Mutations in an antibody Fv directed at an I42 family protease inhibitor

The target, a protease inhibitor I42 family protein from Anaerolineae, had the sequence: MKRTGLLFCLLLALAAVGCQSKAGQTILTEENNGQTITVAAGSEIVIKLEGNITTGYSWSVQDLDAQYLQQQGEEEYKSESDLIGAGGVSTFTFKAMQSGQTTLKMIYSRPFEKNTPPEKVFEISVDIQ

The starting Fv had the sequences: VH: QVQLQESGPGLVAPSQSLSITCTVSGFSLTSNLVNWVRQPPGKGLEWLGMILSENLKAYNSALKSRLSISKDNSKSQVFLKMNSLHTDDTARYYCAREEDLGLRYWGQGTTVTVSS VL: DIVLTQSPASLSASVGETVTITCRASGNIENVLAWYQQKQGKSPQLLVYYADYLADGVPSRFSGSGSGTQYSLKINSLQPDDFGSYYCQHLLNGAGTFGGGTKLEIK

Folding the sequences together gives this model.
Amino acid sequence: MKRTGLLFCLLLALAAVGCQSKAGQTILTEENNGQTITVAAGSEIVIKLEGNITTGYSWSVQDLDAQYLQQQGEEEYKSESDLIGAGGVSTFTFKAMQSGQTTLKMIYSRPFEKNTPPEKVFEISVDIQ
Amino acid sequence: QVQLQESGPGLVAPSQSLSITCTVSGFSLTSNLVNWVRQPPGKGLEWLGMILSENLKAYNSALKSRLSISKDNSKSQVFLKMNSLHTDDTARYYCAREEDLGLRYWGQGTTVTVSS
Amino acid sequence: DIVLTQSPASLSASVGETVTITCRASGNIENVLAWYQQKQGKSPQLLVYYADYLADGVPSRFSGSGSGTQYSLKINSLQPDDFGSYYCQHLLNGAGTFGGGTKLEIK
Repeated sequence: MKRTGLLFCLLLALAAVGCQSKAGQTILTEENNGQTITVAAGSEIVIKLEGNITTGYSWSVQDLDAQYLQQQGEEEYKSESDLIGAGGVSTFTFKAMQSGQTTLKMIYSRPFEKNTPPEKVFEISVDIQ
Repeated sequence: QVQLQESGPGLVAPSQSLSITCTVSGFSLTSNLVNWVRQPPGKGLEWLGMILSENLKAYNSALKSRLSISKDNSKSQVFLKMNSLHTDDTARYYCAREEDLGLRYWGQGTTVTVSS
Repeated sequence: DIVLTQSPASLSASVGETVTITCRASGNIENVLAWYQQKQGKSPQLLVYYADYLADGVPSRFSGSGSGTQYSLKINSLQPDDFGSYYCQHLLNGAGTFGGGTKLEIK
């Protein structure tokens, strides 16, 4: 029998329950660009992207399907040093709403420069289980 | 809607310090740049400085030694302090929110007179 | 530090005329230039940003142009409401500077 006793099975069952994706956070950076990310429904996806908002450039969400992903709160920007030109990190938080598959695309651009290719693109596929 | 409102002391003696509060609404201070600008009577606009965070500030180089900008995100307030006041510091003081490399939203300004 | 030289310092014109105000930068500012209108006793109002983008609600008779070190604000068909002071500004990387201003008086 795979189960070798009540205590051991409970520890394995608790470990299996503990290893299942419960509501939590998945933290992504630019290193995850182009990847497929698997998350549990009800969990949060936190995306940290480098930029410098004193240049007129900013990260924004270009494509989002609100049935599957909803942004939580506003973008947060944190400088990496006290030097103006050093830039910082923009943090966006999304909640995975329901099971399914979707994409998330974010662009780094000056919003007023229409028809100009974005300076950077962050795009992931999200598999919500 | 975006709003900014300055509140200051009105009259201040020379050599004392100036403190002005900018109260904002309709946007968060955590990811928006706020600038300070002043205008002496009958004269042009002078940029004083900006803040995004305690680690990201800049000041007018001619005034840097006398200026301090800070904020309290939970109170939606930005603070300007200027030390060692001179009568030449008499001006209308503005706070403004930066957007798209310009100052899109302005407060009404508050007049500060430096006089004995 | 960028220095902006604005000209003319003052200008008189009649309703219906077209006027141009210039702003010269001490170095290449790559179109990072804004224009403001200030009516007496009021806060400045953004007219133009990034050299030639018109701010929301600004009449189309206002236009900005220029590149490199030379920039202009043009006002076609002056209206009585257009008199006041005009300022250019360079604001980038947490550093700002204004031009000296142009006072526009309607004859």

The site comprised helical residues I53 to T55, the strand from E76 to S79, and loop residues including E74, E75, I84, G85 and R110 to E113. Binder residues are marked HC (heavy chain) or LC (light chain) and numbered sequentially along each chain; unmarked residues are the target's. All structures and binding changes were computed, not measured, and reflect how a predictive model judged each interface.

The HC S53G, HC N55H variant showed far better predicted binding than the start and became the running best. Both original CDR-H2 residues had only grazed the target; the glycine brushed Y77 and the histidine made no lasting contact. The gains lay in CDR-H1, where HC T30 now hydrogen-bonded to the backbone of E75 and Y77, and HC S31 packed against E75. The pair may have let the loops settle against the strand.

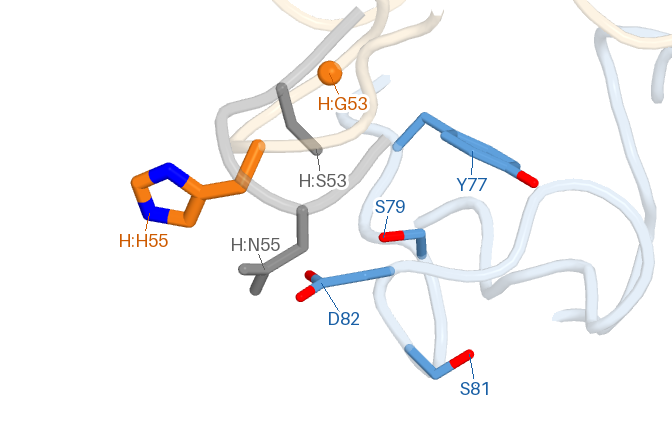
HC S53G and HC N55H near Y77, S79, S81 and D82, with old side chains gray, new ones orange and target residues blue. Dashes in these pictures mark polar contacts in a single prediction; a bond that most other predictions lack is treated as absent in the text.

Versus the running best, the HC L33N, LC Y53S, LC N93K variant was predicted to be a far weaker binder. It had no reliable pose. HC L33 had rested against I53 and T54, LC Y53 against F112, and LC N93 had shared a backbone hydrogen bond with T54. Polar replacements for the leucine and tyrosine plausibly weakened nonpolar packing.

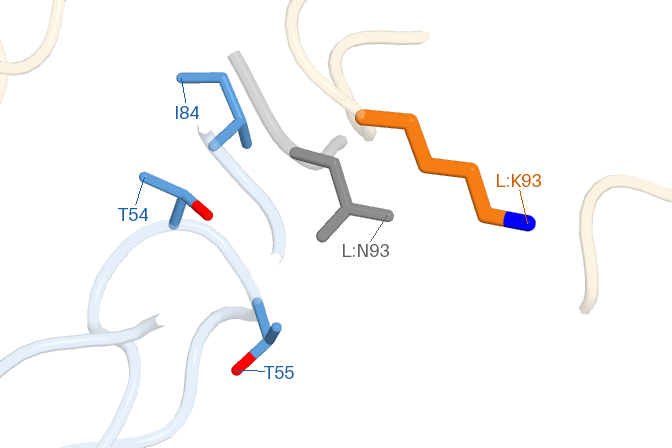
LC N93K near T54, T55 and I84, overlaid on the earlier pose.

With HC L33V, HC L56Y and LC G94Y in place, the binder greatly underperformed the running best in prediction. Again the pose was uncertain. Valine shortened the side chain against I53 and T54, while tyrosines replaced a leucine on S79 and I84 and a glycine skimming T54 and I84. Lost packing and crowding were both possible causes.

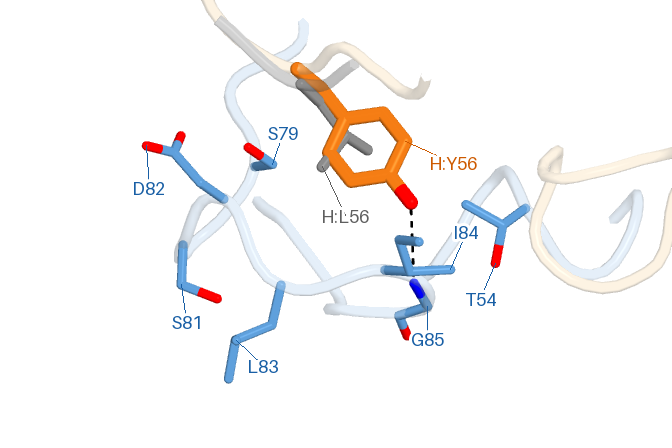
HC L56Y with T54, S79 and S81 to G85.

Combining HC E54V, LC Y50W and LC Y53F was likely a large setback, and no dependable pose emerged. HC E54 had scarcely reached Y77, but both tyrosines had lain against F112. Tryptophan lacks the hydroxyl of LC Y50, which had hydrogen-bonded to R110, although no single mutation could be blamed.

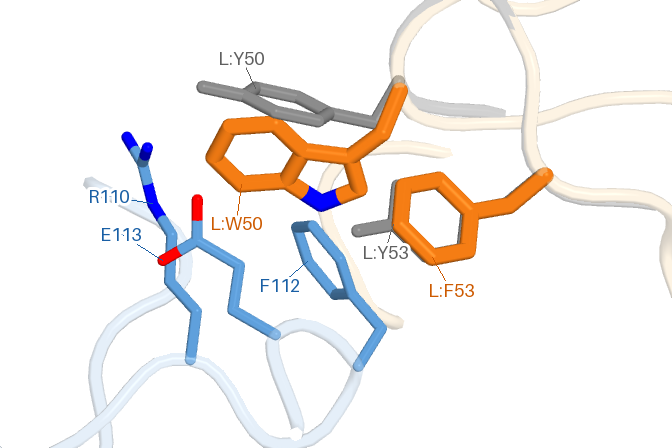
LC Y50W and LC Y53F near R110, F112 and E113, overlaid on the earlier pose.

With HC L56Y alone, the modelled target was engaged better than by the running best, and the mutation was kept. Leucine had contacted S79 and I84. Tyrosine packed against T54 and S79, hydrogen-bonded through its backbone to S79, and reached the backbone of G85. A long ring with a polar tip apparently suited this partly polar surface, so the earlier triple mutant probably suffered from its other changes.

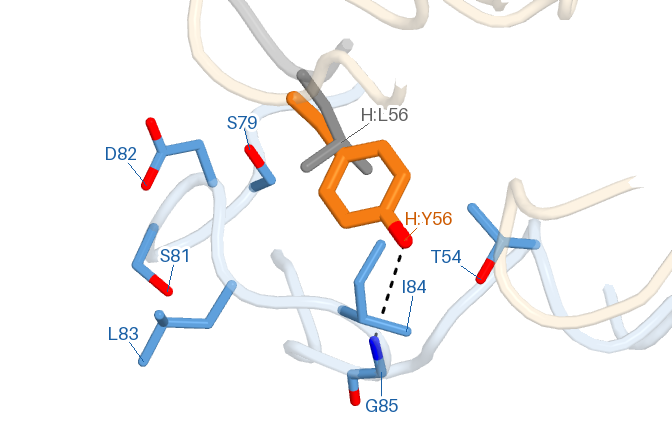
HC L56Y with T54, S79 and S81 to G85.

Predicted binding with HC A58P worsened. Proline packed against I84, which alanine had hardly reached, but HC Y56 lost its packing on S79 and HC S28 its packing on E74. In this background, the rigid ring may have displaced the loops.

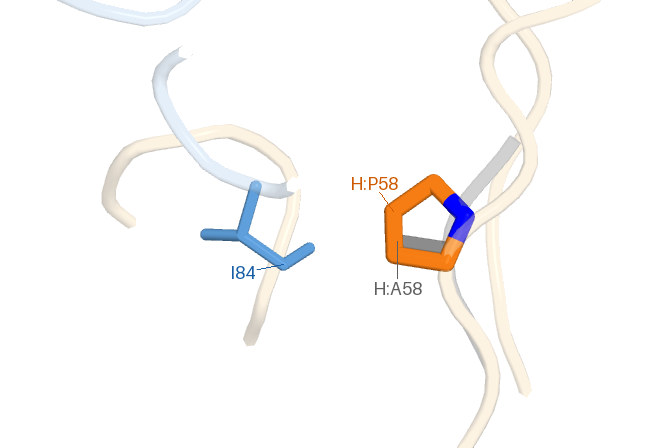
HC A58P beside I84.

The HC D100F variant showed much poorer predicted binding. This CDR-H3 aspartate had lain against F112, and phenylalanine covered P111 as well. The contacts did not account for the loss.

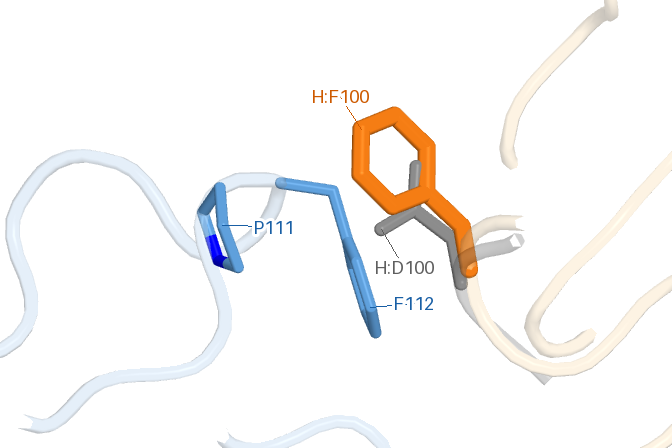
HC D100F beside P111 and F112.

Versus the running best, the HC L52I, HC Y56P, LC Y50V variant was predicted to be the weaker binder. Isoleucine kept Y77 but exchanged I53 for T54. Proline retained only packing on S79, losing T54 and the hydrogen bonds to S79 and G85, while valine kept F112 but lost the bond to R110. The missing polar contacts offered a plausible explanation.

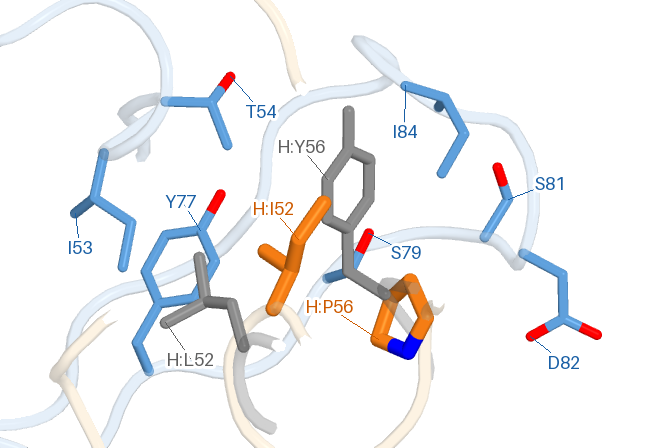
HC L52I and HC Y56P with I53, T54, Y77, S79, S81, D82 and I84.

With HC S28G in place, the binder outperformed the running best in prediction and replaced it. Serine had packed against E74, whereas glycine hydrogen-bonded to it through the backbone. Removing the side chain probably freed CDR-H1 to present its main chain to the glutamate.

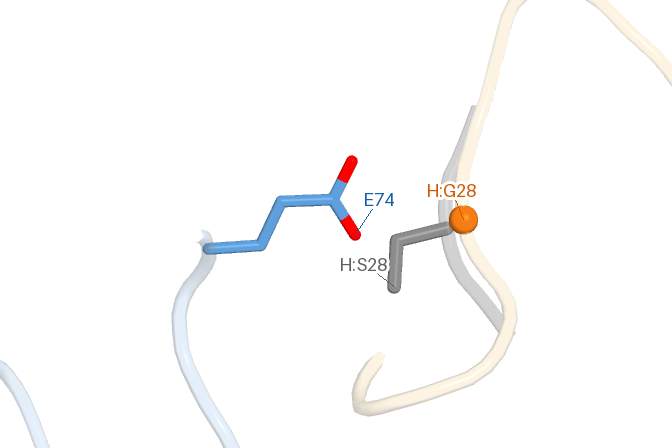
HC S28G beside E74.

Pairing HC H55N with HC D100Y was likely a wash for binding, and neither was retained. The histidine, which by then lay against K78, gave way to an asparagine that packed on S79 and hydrogen-bonded to its backbone. Tyrosine covered P111 and F112, as phenylalanine had, but this variant escaped the large penalty for reasons the contacts did not reveal.

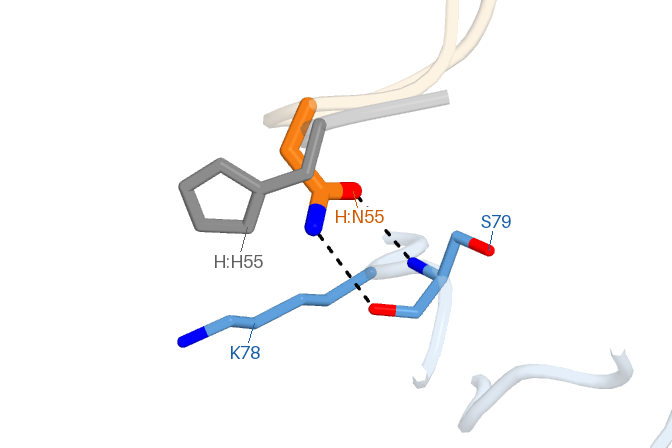
HC H55N beside K78 and S79.

With HC L33M and HC D100Y in place, the modelled target was engaged about as well as by the running best, which stood. Methionine preserved the leucine's packing on I53 and T54, suggesting that another sizeable nonpolar side chain could serve. Tyrosine again added P111 to the aspartate's contact with F112.

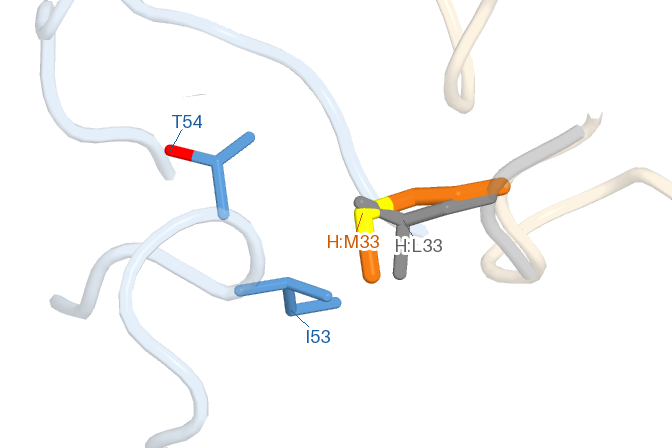
HC L33M beside I53 and T54.

Predicted binding with HC H55N, HC A58P and HC D100Y improved, and all three were carried forward. Position 55 again traded K78 for S79, proline closed on I84, and tyrosine covered P111 and F112. HC L101 gained F112, while HC L33 and LC N93 lost their interactions with T54, and LC L92 left T55. Only the proline distinguished this variant from the neutral HC H55N, HC D100Y pair. Since it had been unfavorable earlier, its value evidently depended on the surrounding sequence.

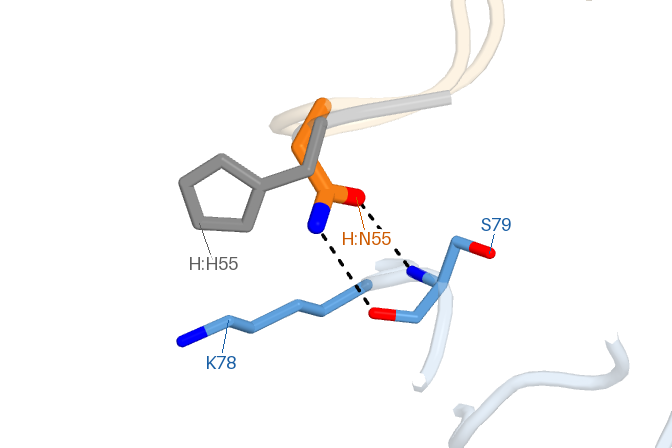
HC H55N beside K78 and S79.

The HC S31F variant showed far poorer predicted binding. Serine had packed against E75 and hydrogen-bonded to its backbone. The Fv now adopted a different pose, with phenylalanine against E50, G51, Y108 and K120 and its backbone bonded to N52. The ring was probably too bulky for the close approach to E75.

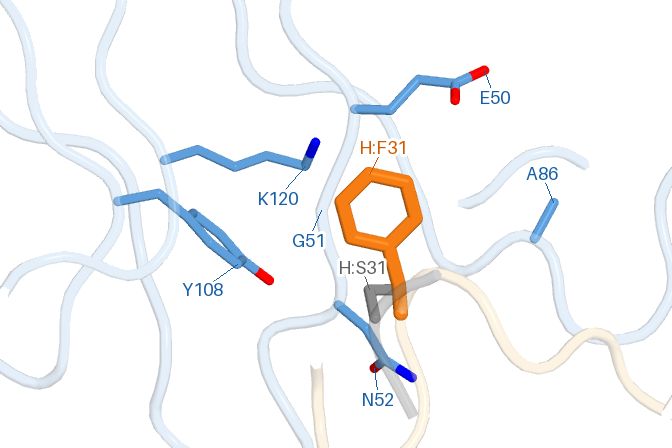
HC S31F with E50, G51, N52, A86, Y108 and K120, with the old binder overlaid on the new pose.

Versus the running best, the HC Y56T variant was predicted to be a much weaker binder. Tyrosine had spanned T54, S79, I84 and G85; threonine instead hydrogen-bonded to S79 and the S81 backbone and touched D82. LC L92 and LC N93 regained their earlier contacts, but HC E54 lost its backbone bond with Y77 and packing on K78, and HC L101 left F112. Local hydrogen bonds apparently could not replace the ring's reach.

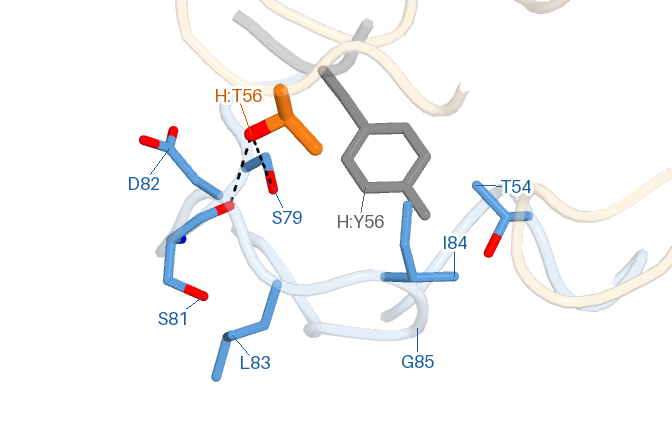
HC Y56T with T54, S79 and S81 to G85.

The best design overall carried HC S28G, HC S53G, HC L56Y, HC A58P and HC D100Y, with HC N55 restored. It had a confidently modelled interface and was predicted to bind far better than the start. Its sequences were: VH: QVQLQESGPGLVAPSQSLSITCTVSGFGLTSNLVNWVRQPPGKGLEWLGMILGENYKPYNSALKSRLSISKDNSKSQVFLKMNSLHTDDTARYYCAREEYLGLRYWGQGTTVTVSS VL: DIVLTQSPASLSASVGETVTITCRASGNIENVLAWYQQKQGKSPQLLVYYADYLADGVPSRFSGSGSGTQYSLKINSLQPDDFGSYYCQHLLNGAGTFGGGTKLEIK

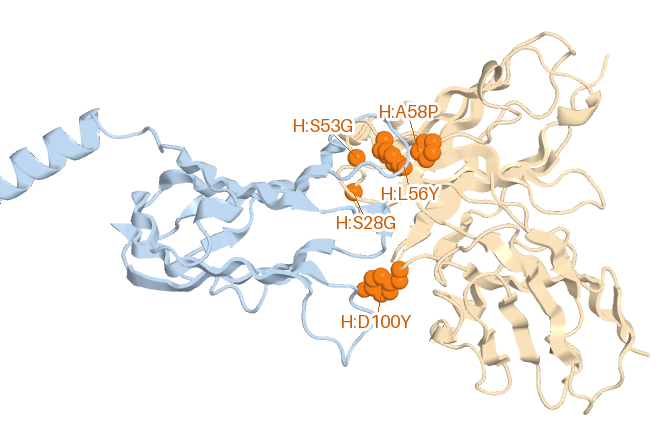
The final complex, with the target pale blue, the binder pale orange and side chains differing from the start as orange spheres.

The predictions favored a binder that followed E74 to S79 closely, making hydrogen bonds through HC G28, HC T30, HC S31, HC E54 and HC N55, with small residues at HC 28 and HC 31. They favored tyrosine at HC 56, bridging T54, S79, I84 and G85, and proline at HC 58 only in a compatible background. Nonpolar HC L33 and HC L52 covered I53, while HC Y100, HC L101, LC Y49, LC Y50 and LC Y53 surrounded F112, with LC Y50 also bonding to R110. The predictions argued against bulk at HC 31, a short side chain at HC 56 and phenylalanine at HC 100. Shortening HC L33 or replacing LC Y50 or LC Y53 also appeared risky, although these changes were tested only in combinations.